A nanobody against a Microbacterium YlxR domain-containing protein

We begin with a nanobody, a single antibody variable domain, modelled against a YlxR domain-containing protein from Microbacterium. It sits across an arginine-rich surface made of strands and their neighboring helices and loops, and it uses all three CDR loops together with part of its framework.

The target sequence is: MNPVRMCVGCRTRAPRSALLRVVAVEANVIPDERATMPGRGAWVHETHECVDAALRRRAFVRALRVSGPLDTQTIEKRLNGYGQKVNGSK

The starting nanobody is: QVQLQESGGGLVQPGGSLRLSCAASGFTFSDYGHSWVRQAPGEGREWVSTIEPNGGKIYYADSVEGRFTIARDNVKNTLYLLMDSLKSDDTAVYYCARDYLDEDGDFKEYWGQGTQVTVSS

This is the structural model for those sequences.
Amino acid sequence: MNPVRMCVGCRTRAPRSALLRVVAVEANVIPDERATMPGRGAWVHETHECVDAALRRRAFVRALRVSGPLDTQTIEKRLNGYGQKVNGSK
Amino acid sequence: QVQLQESGGGLVQPGGSLRLSCAASGFTFSDYGHSWVRQAPGEGREWVSTIEPNGGKIYYADSVEGRFTIARDNVKNTLYLLMDSLKSDDTAVYYCARDYLDEDGDFKEYWGQGTQVTVSS
């Protein structure tokens, strides 16, 4: 059985293994790489296209069922590589 | 009105091939992701494959990867499933689905009536 989830960016089902889970922690959207953090999660492809689409639609606020704005800097920095690994993926 | 109509099913011997088609109408086909889902007799529905909107990715269930190919034609508003190396375990009704997660986070899924694929010797 292949568990599937819905990407909040492109709004299409994909295998769970192809998606990054995120959770809301103290009004921050926090990546949950192992999908082990408690609480409600949302799922998104870890791509500029899907993360940007989710940001434009405020999809994280809606999918995570929170009532206020969320800080998305952590997931944006992760996507852009700041404070992560070296940019050398050619 | 959203409509999805599957066709191309039939009886085929193990190792054989089929091409399923799904004609879509009543919505902008290219804006949505689409999936094939199958249901064997007496079993629940099993996800088979997904193709994302323009420029997106293609996914397959482990049980069909390497044997099945999903494709879309956004001009003809048609989804395809090319099935090779068919096995008896592939016997099922195959459904074409439109995937959509709405702005409230609710999954919306529209289905066709299905097309029967039977693989037997």

Residues are numbered sequentially along each chain, without an antibody numbering scheme. The target's R13, on a strand, is surrounded by nanobody side chains: D99 and E109 form salt bridges with it, S35 makes a hydrogen bond, and T50 and F107 rest against it. In CDR3, Y100 and L101 engage the target's R11, while E103, D104 and D106 reach toward its R62 and R65. Elsewhere, the nanobody's E52 and Y59 hydrogen bond to target H45, and its framework residues W47 and D62 meet the target's N-terminal stretch.

All the structures and binding effects here come from computation, and experiments would be needed to confirm them. Each design is compared with the baseline, the best design so far, which at first is the starting nanobody.

1. With G33R, in CDR1, predicted affinity falls. The original glycine only brushes target T12, and with arginine in its place the nanobody cannot be reliably positioned, so there are no new contacts to interpret. A long side chain may simply lack room this close to the target's strand. The starting design remains the baseline.

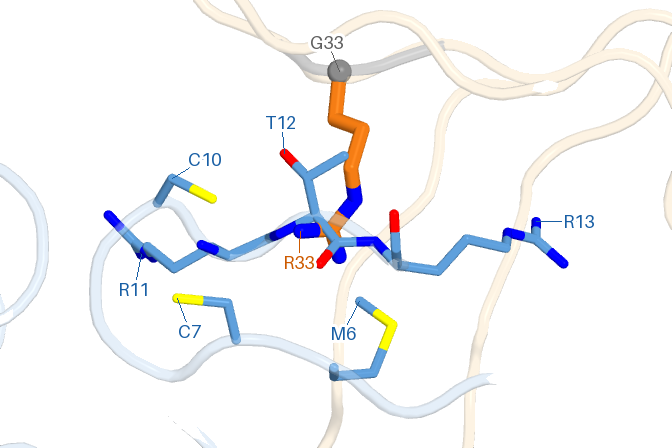
G33R is overlaid on the earlier pose near target R11, T12 and R13, with the old side chain in gray, the new one in orange and target residues in blue. Throughout, dashed lines are the polar contacts of just the one model drawn; the discussion ignores those that don't recur across predictions.

2. The replacement E52P, in CDR2, is predicted to strengthen binding. The glutamate's hydrogen bond to target H45 is lost, and the proline makes just a glancing contact with target T12. Next door, however, the nanobody's P53 now settles against T12. Proline restricts the backbone and may shift how this loop lies, although the contacts alone do not establish the cause. E52P is carried forward.

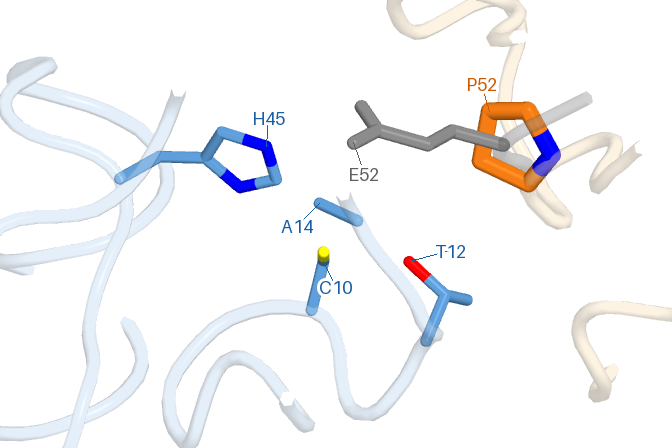
E52P is shown with target C10, T12, A14 and H45.

3. For N54D, also in CDR2, predicted binding is essentially unchanged. Neither the asparagine nor the aspartate keeps a consistent contact with the target in this comparison. A negative charge might seem a natural match for so many arginines, but it apparently adds little without a partner in reach. The baseline keeps N54.

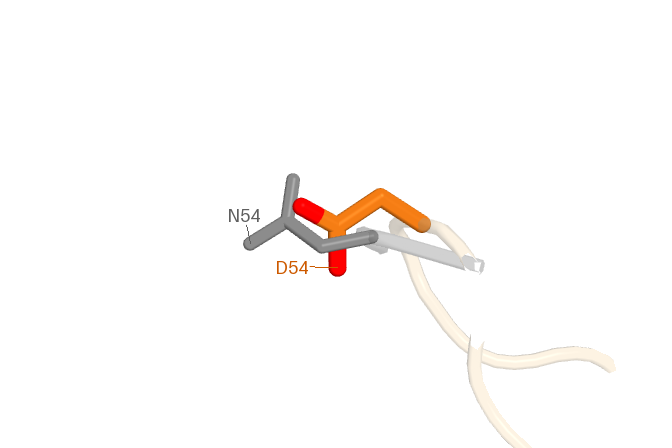
N54D is shown with no target residue close enough to be drawn.

4. G33Q is computed to be strongly unfavorable. Where glycine lightly touches target T12, the glutamine design has no dependable placement on the target. Glutamine is neutral, so charge repulsion cannot explain both this result and the one for arginine. Size is the more likely common factor, and the glycine stays.

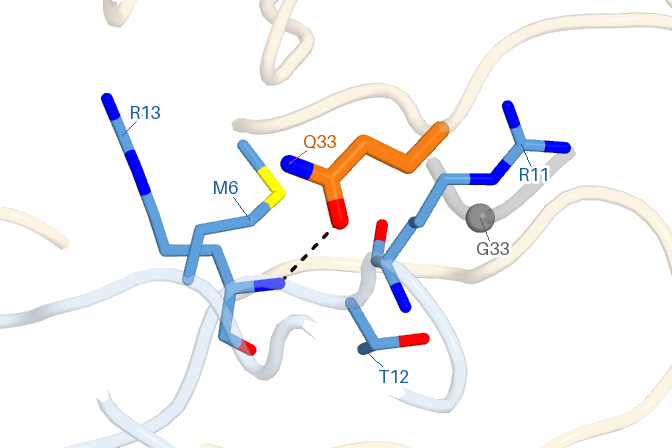
G33Q appears beside target M6, R11, T12 and R13.

5. P53S, in CDR2, leaves predicted affinity about where it is. The proline lies against target T12, whereas the serine has no persistent partner. Since that contact can go at little apparent cost, it is unlikely to be the whole explanation for the gain in design 2. The replacement is not kept.

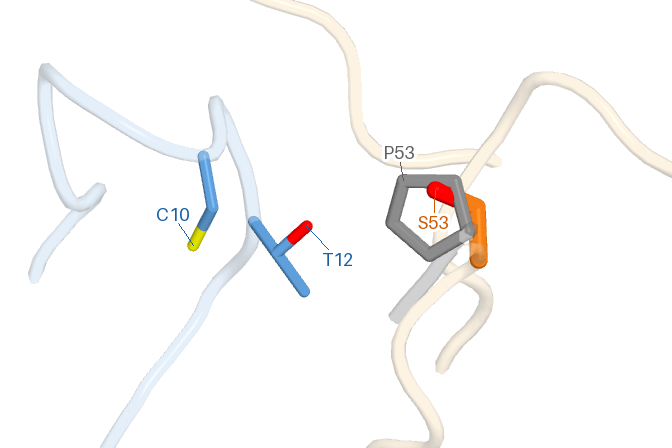
P53S is shown with target C10 and T12.

6. With E103D, in CDR3, predicted affinity rises. The glutamate makes a salt bridge and a backbone hydrogen bond with R62, in a target helix. Aspartate, one methylene shorter, pairs instead with R11 on the target's strand. Packing is also gained elsewhere, with the nanobody's S35 and W47 against target R13 and its D99 against target T12. The same charge on a shorter arm may let the nanobody sit more snugly along the strand. The baseline is now E52P+E103D.

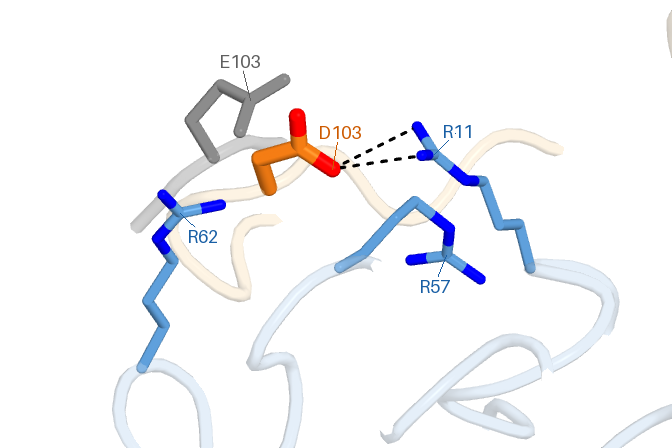
E103D is shown among target R11, R57 and R62.

7. G105I, further along CDR3, is predicted to weaken binding greatly. The glycine just grazes target R65, and the isoleucine design yields no trustworthy arrangement of the complex. This glycine lies between the nanobody's D104 and D106, both of which engage R65 in the starting design. It may permit a backbone turn that a bulky, beta-branched residue cannot easily adopt. The baseline retains G105.

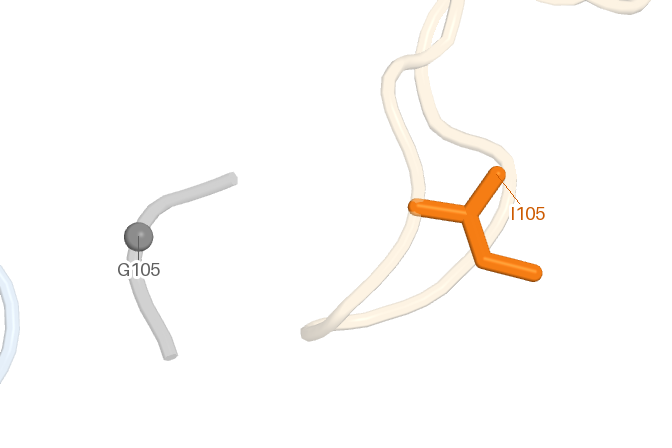
G105I is overlaid on the earlier pose, with no target residue near enough to be drawn.

8. When S35E is made in CDR1, predicted binding is sharply reduced. The serine hydrogen bonds to target R13 and sits close against it; with glutamate, how the nanobody docks becomes uncertain. An acid beside an arginine sounds attractive, but R13 already has acidic partners in the nanobody's D99 and E109. A longer, charged side chain probably crowds that site and may repel those acids. Serine stays.

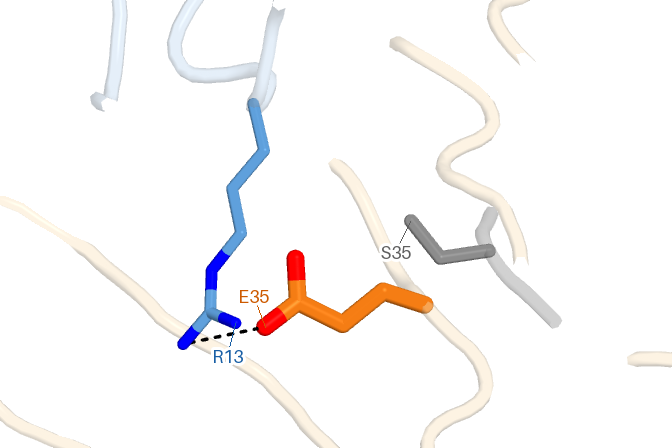
S35E is shown next to target R13.

9. With G33L, predicted affinity falls steeply. The glycine's faint contact with target T12 gives way to a complex too uncertain to interpret. Charged, polar and hydrophobic side chains have now all been unfavorable in the predictions at this position. That points to a shortage of space or a need for glycine's backbone freedom, and the baseline does not change.

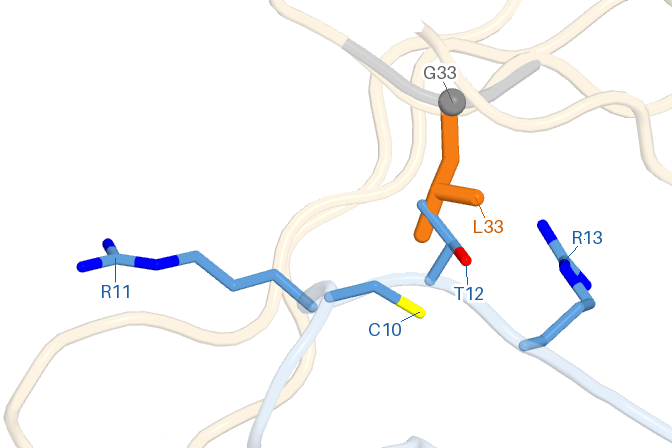
G33L is overlaid on the earlier pose beside target C10, R11, T12 and R13.

10. F107P, in CDR3, is computed to be strongly favorable. The phenylalanine lies against target M6 and R13, while the proline only skims M6. The nanobody's D99 gains contact with M6, and its D103 gains a backbone hydrogen bond to target R62. There are losses too: target R13 gives up its contact with W47 and its salt bridge with E109, and a backbone-to-backbone hydrogen bond between L101 and target R11 disappears. This exchange does not obviously account for so large a gain. One possibility is that proline holds CDR3 in a shape that suits the target. The baseline becomes E52P+E103D+F107P.

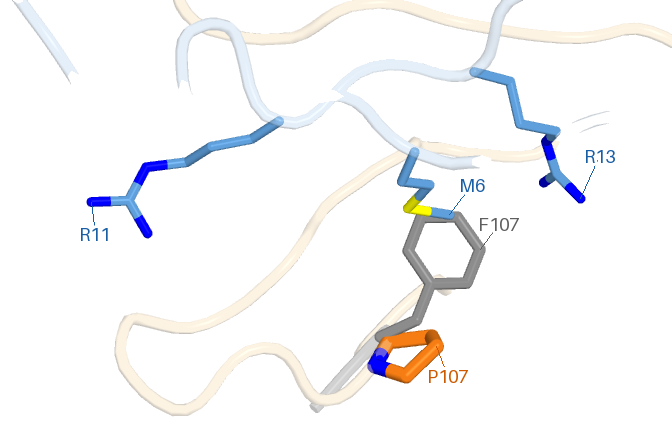
F107P is shown with target M6, R11 and R13.

11. K57R, in the nanobody's CDR2, has no appreciable effect on predicted binding. Neither lysine nor arginine makes a lasting contact with the target here. The replacement preserves the positive charge at a position outside the contact surface, which probably leaves little for the target to distinguish. The baseline keeps its lysine.

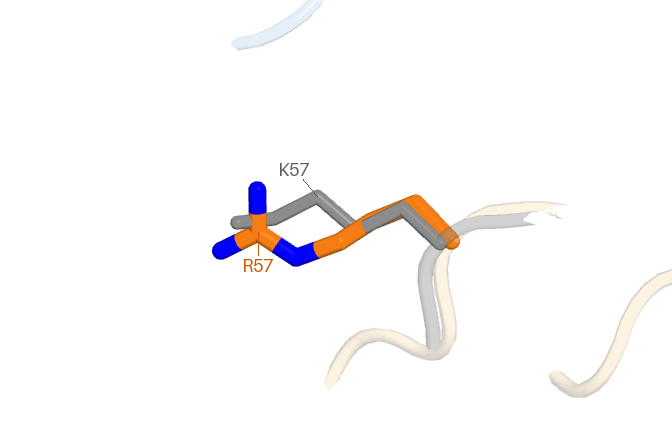
The nanobody's K57R is shown with no target residue within drawing distance.

12. The CDR2 replacement T50D is predicted to weaken binding substantially. The threonine rests against target R13, and the aspartate design has no well-defined binding position. As with S35E, a neutral neighbor of this arginine becomes an acid. Aspartate is about the size of threonine, so the likelier problems are lost packing and the cost of enclosing another negative charge. T50 is retained.

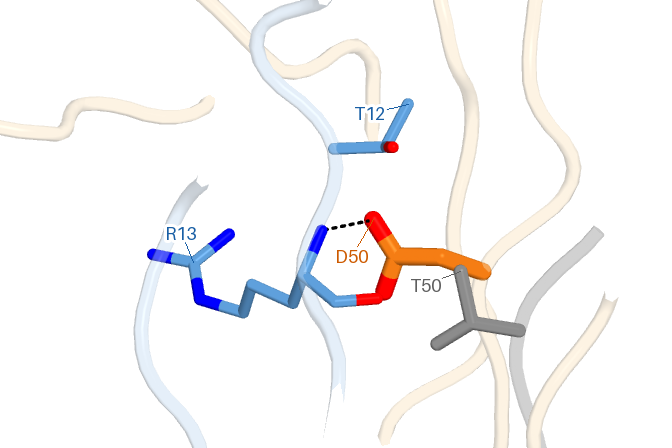
T50D appears with target T12 and R13.

13. P52E restores the starting residue, and predicted binding is about the same. The proline's light touch on target T12 becomes equally light contact with C10, T12 and H45, without the original hydrogen bond to H45. The nanobody's L101 also regains its backbone-to-backbone hydrogen bond with target R11. The advantage of proline in design 2 thus seems to depend on context, as it is no longer evident with the CDR3 replacements present. With no clear gain from reverting, P52 stays.

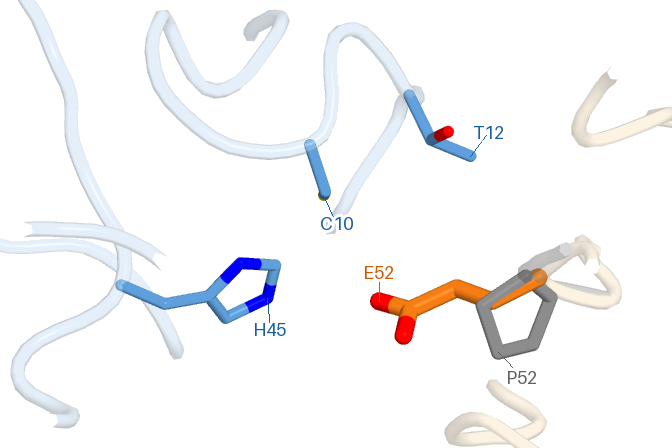
P52E is shown with target C10, T12 and H45.

14. With D99T, in CDR3, predicted binding is greatly reduced. The aspartate forms a salt bridge with target R13, hydrogen bonds to its backbone, and lies against M6, T12 and R13. No reliable complex emerges for the threonine design. Threonine can hydrogen bond but carries no charge, so it probably cannot replace a carboxylate that holds both the side chain and the main chain of this arginine. The baseline keeps D99.

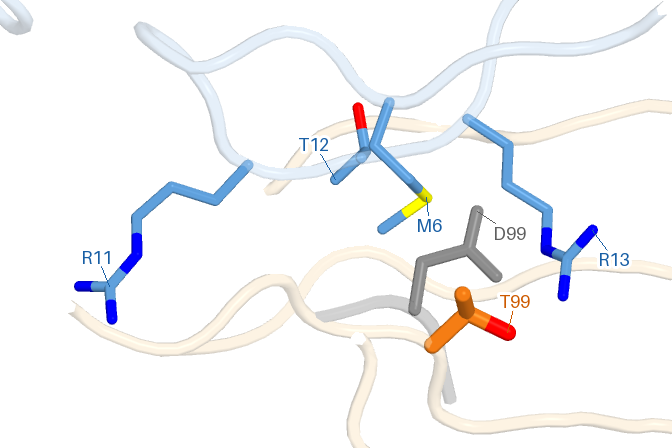
D99T is shown beside target M6, R11, T12 and R13.

15. E109D, also in CDR3, is computed to be highly unfavorable. In the baseline the glutamate leans on target M6. The aspartate trades that contact for a salt bridge with target R13, and the nanobody's S35 loses its hydrogen bond to the same arginine. A new salt bridge is therefore no guarantee of a predicted gain; this one may disturb a better arrangement around R13 while leaving M6 less well covered. Glutamate stays.

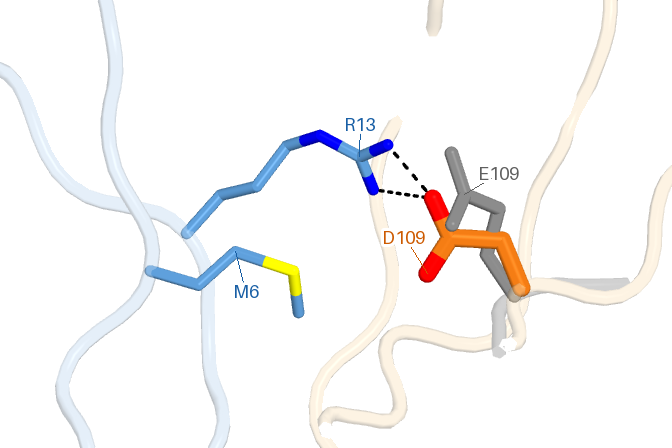
E109D is shown with target M6 and R13.

16. For D104N, predicted affinity holds roughly steady. The aspartate has a salt bridge with target R62 and a backbone hydrogen bond to target R65, and the similarly shaped but neutral asparagine keeps only the latter. The charge here appears dispensable, perhaps because the nanobody's neighboring D103 also engages R62. The baseline is left as it is.

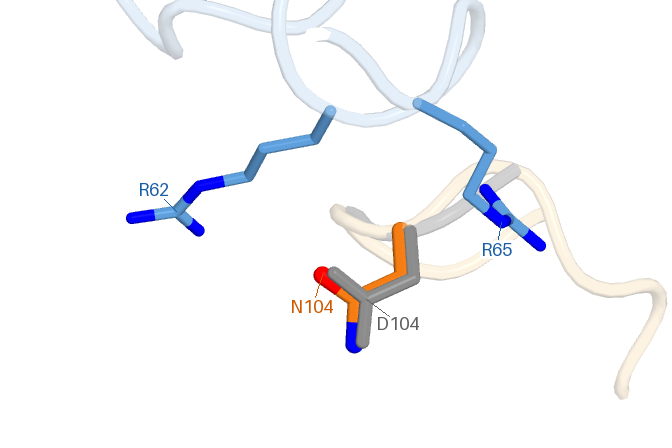
D104N is shown with target R62 and R65.

The best design overall is E52P+E103D+F107P. Its predicted binding is greatly improved over the start, and its interface is modelled with confidence.

Its sequence is: QVQLQESGGGLVQPGGSLRLSCAASGFTFSDYGHSWVRQAPGEGREWVSTIPPNGGKIYYADSVEGRFTIARDNVKNTLYLLMDSLKSDDTAVYYCARDYLDDDGDPKEYWGQGTQVTVSS

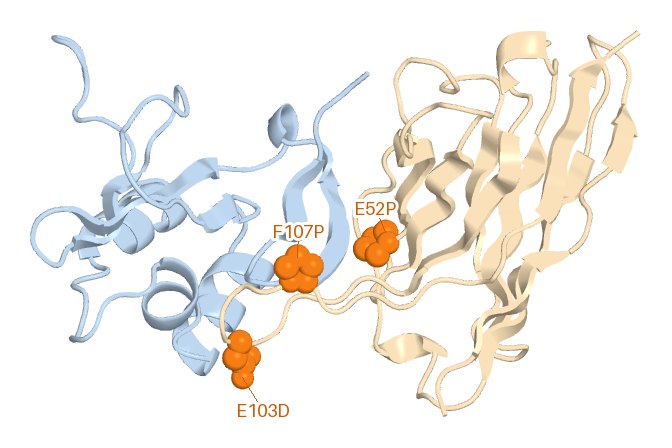
The whole final complex is shown with the target in pale blue, the nanobody in pale orange, and the side chains of E52P+E103D+F107P as orange spheres.

So what does this target want from a binder? The predictions favor a precise fit around its strand residues M6, R11 and R13. At R13 they favor an aspartate at nanobody position 99, accompanied by the small, neutral S35 and T50. The nanobody's Y100 and L101 cover target R11, with L101 extending to M6 and V8, and position 109 does better with a glutamate against M6 than with a shorter acid. The aromatic W47 and Y59 cover the area around target P15, although these two, like Y100 and L101, are not varied here.

In the rest of CDR3, the predictions favor aspartate at 103, which in the final design bridges to target R11 and R57, along with glycine at 105 and proline at 107, probably for the shape they give the loop. The nanobody's D104 and D106 pair with target R62 and R65, though asparagine serves about as well at 104. Nanobody positions 53, 54 and 57 tolerate the replacements tried, and in the final context so does 52.

The predictions argue against large side chains at nanobody positions 33 and 105, against removing the charge at 99 or shortening the acid at 109, and against adding acids at 35 or 50. Rich as this surface is in arginine, negative charge is predicted to help only where the side chain has the room and the reach to fit.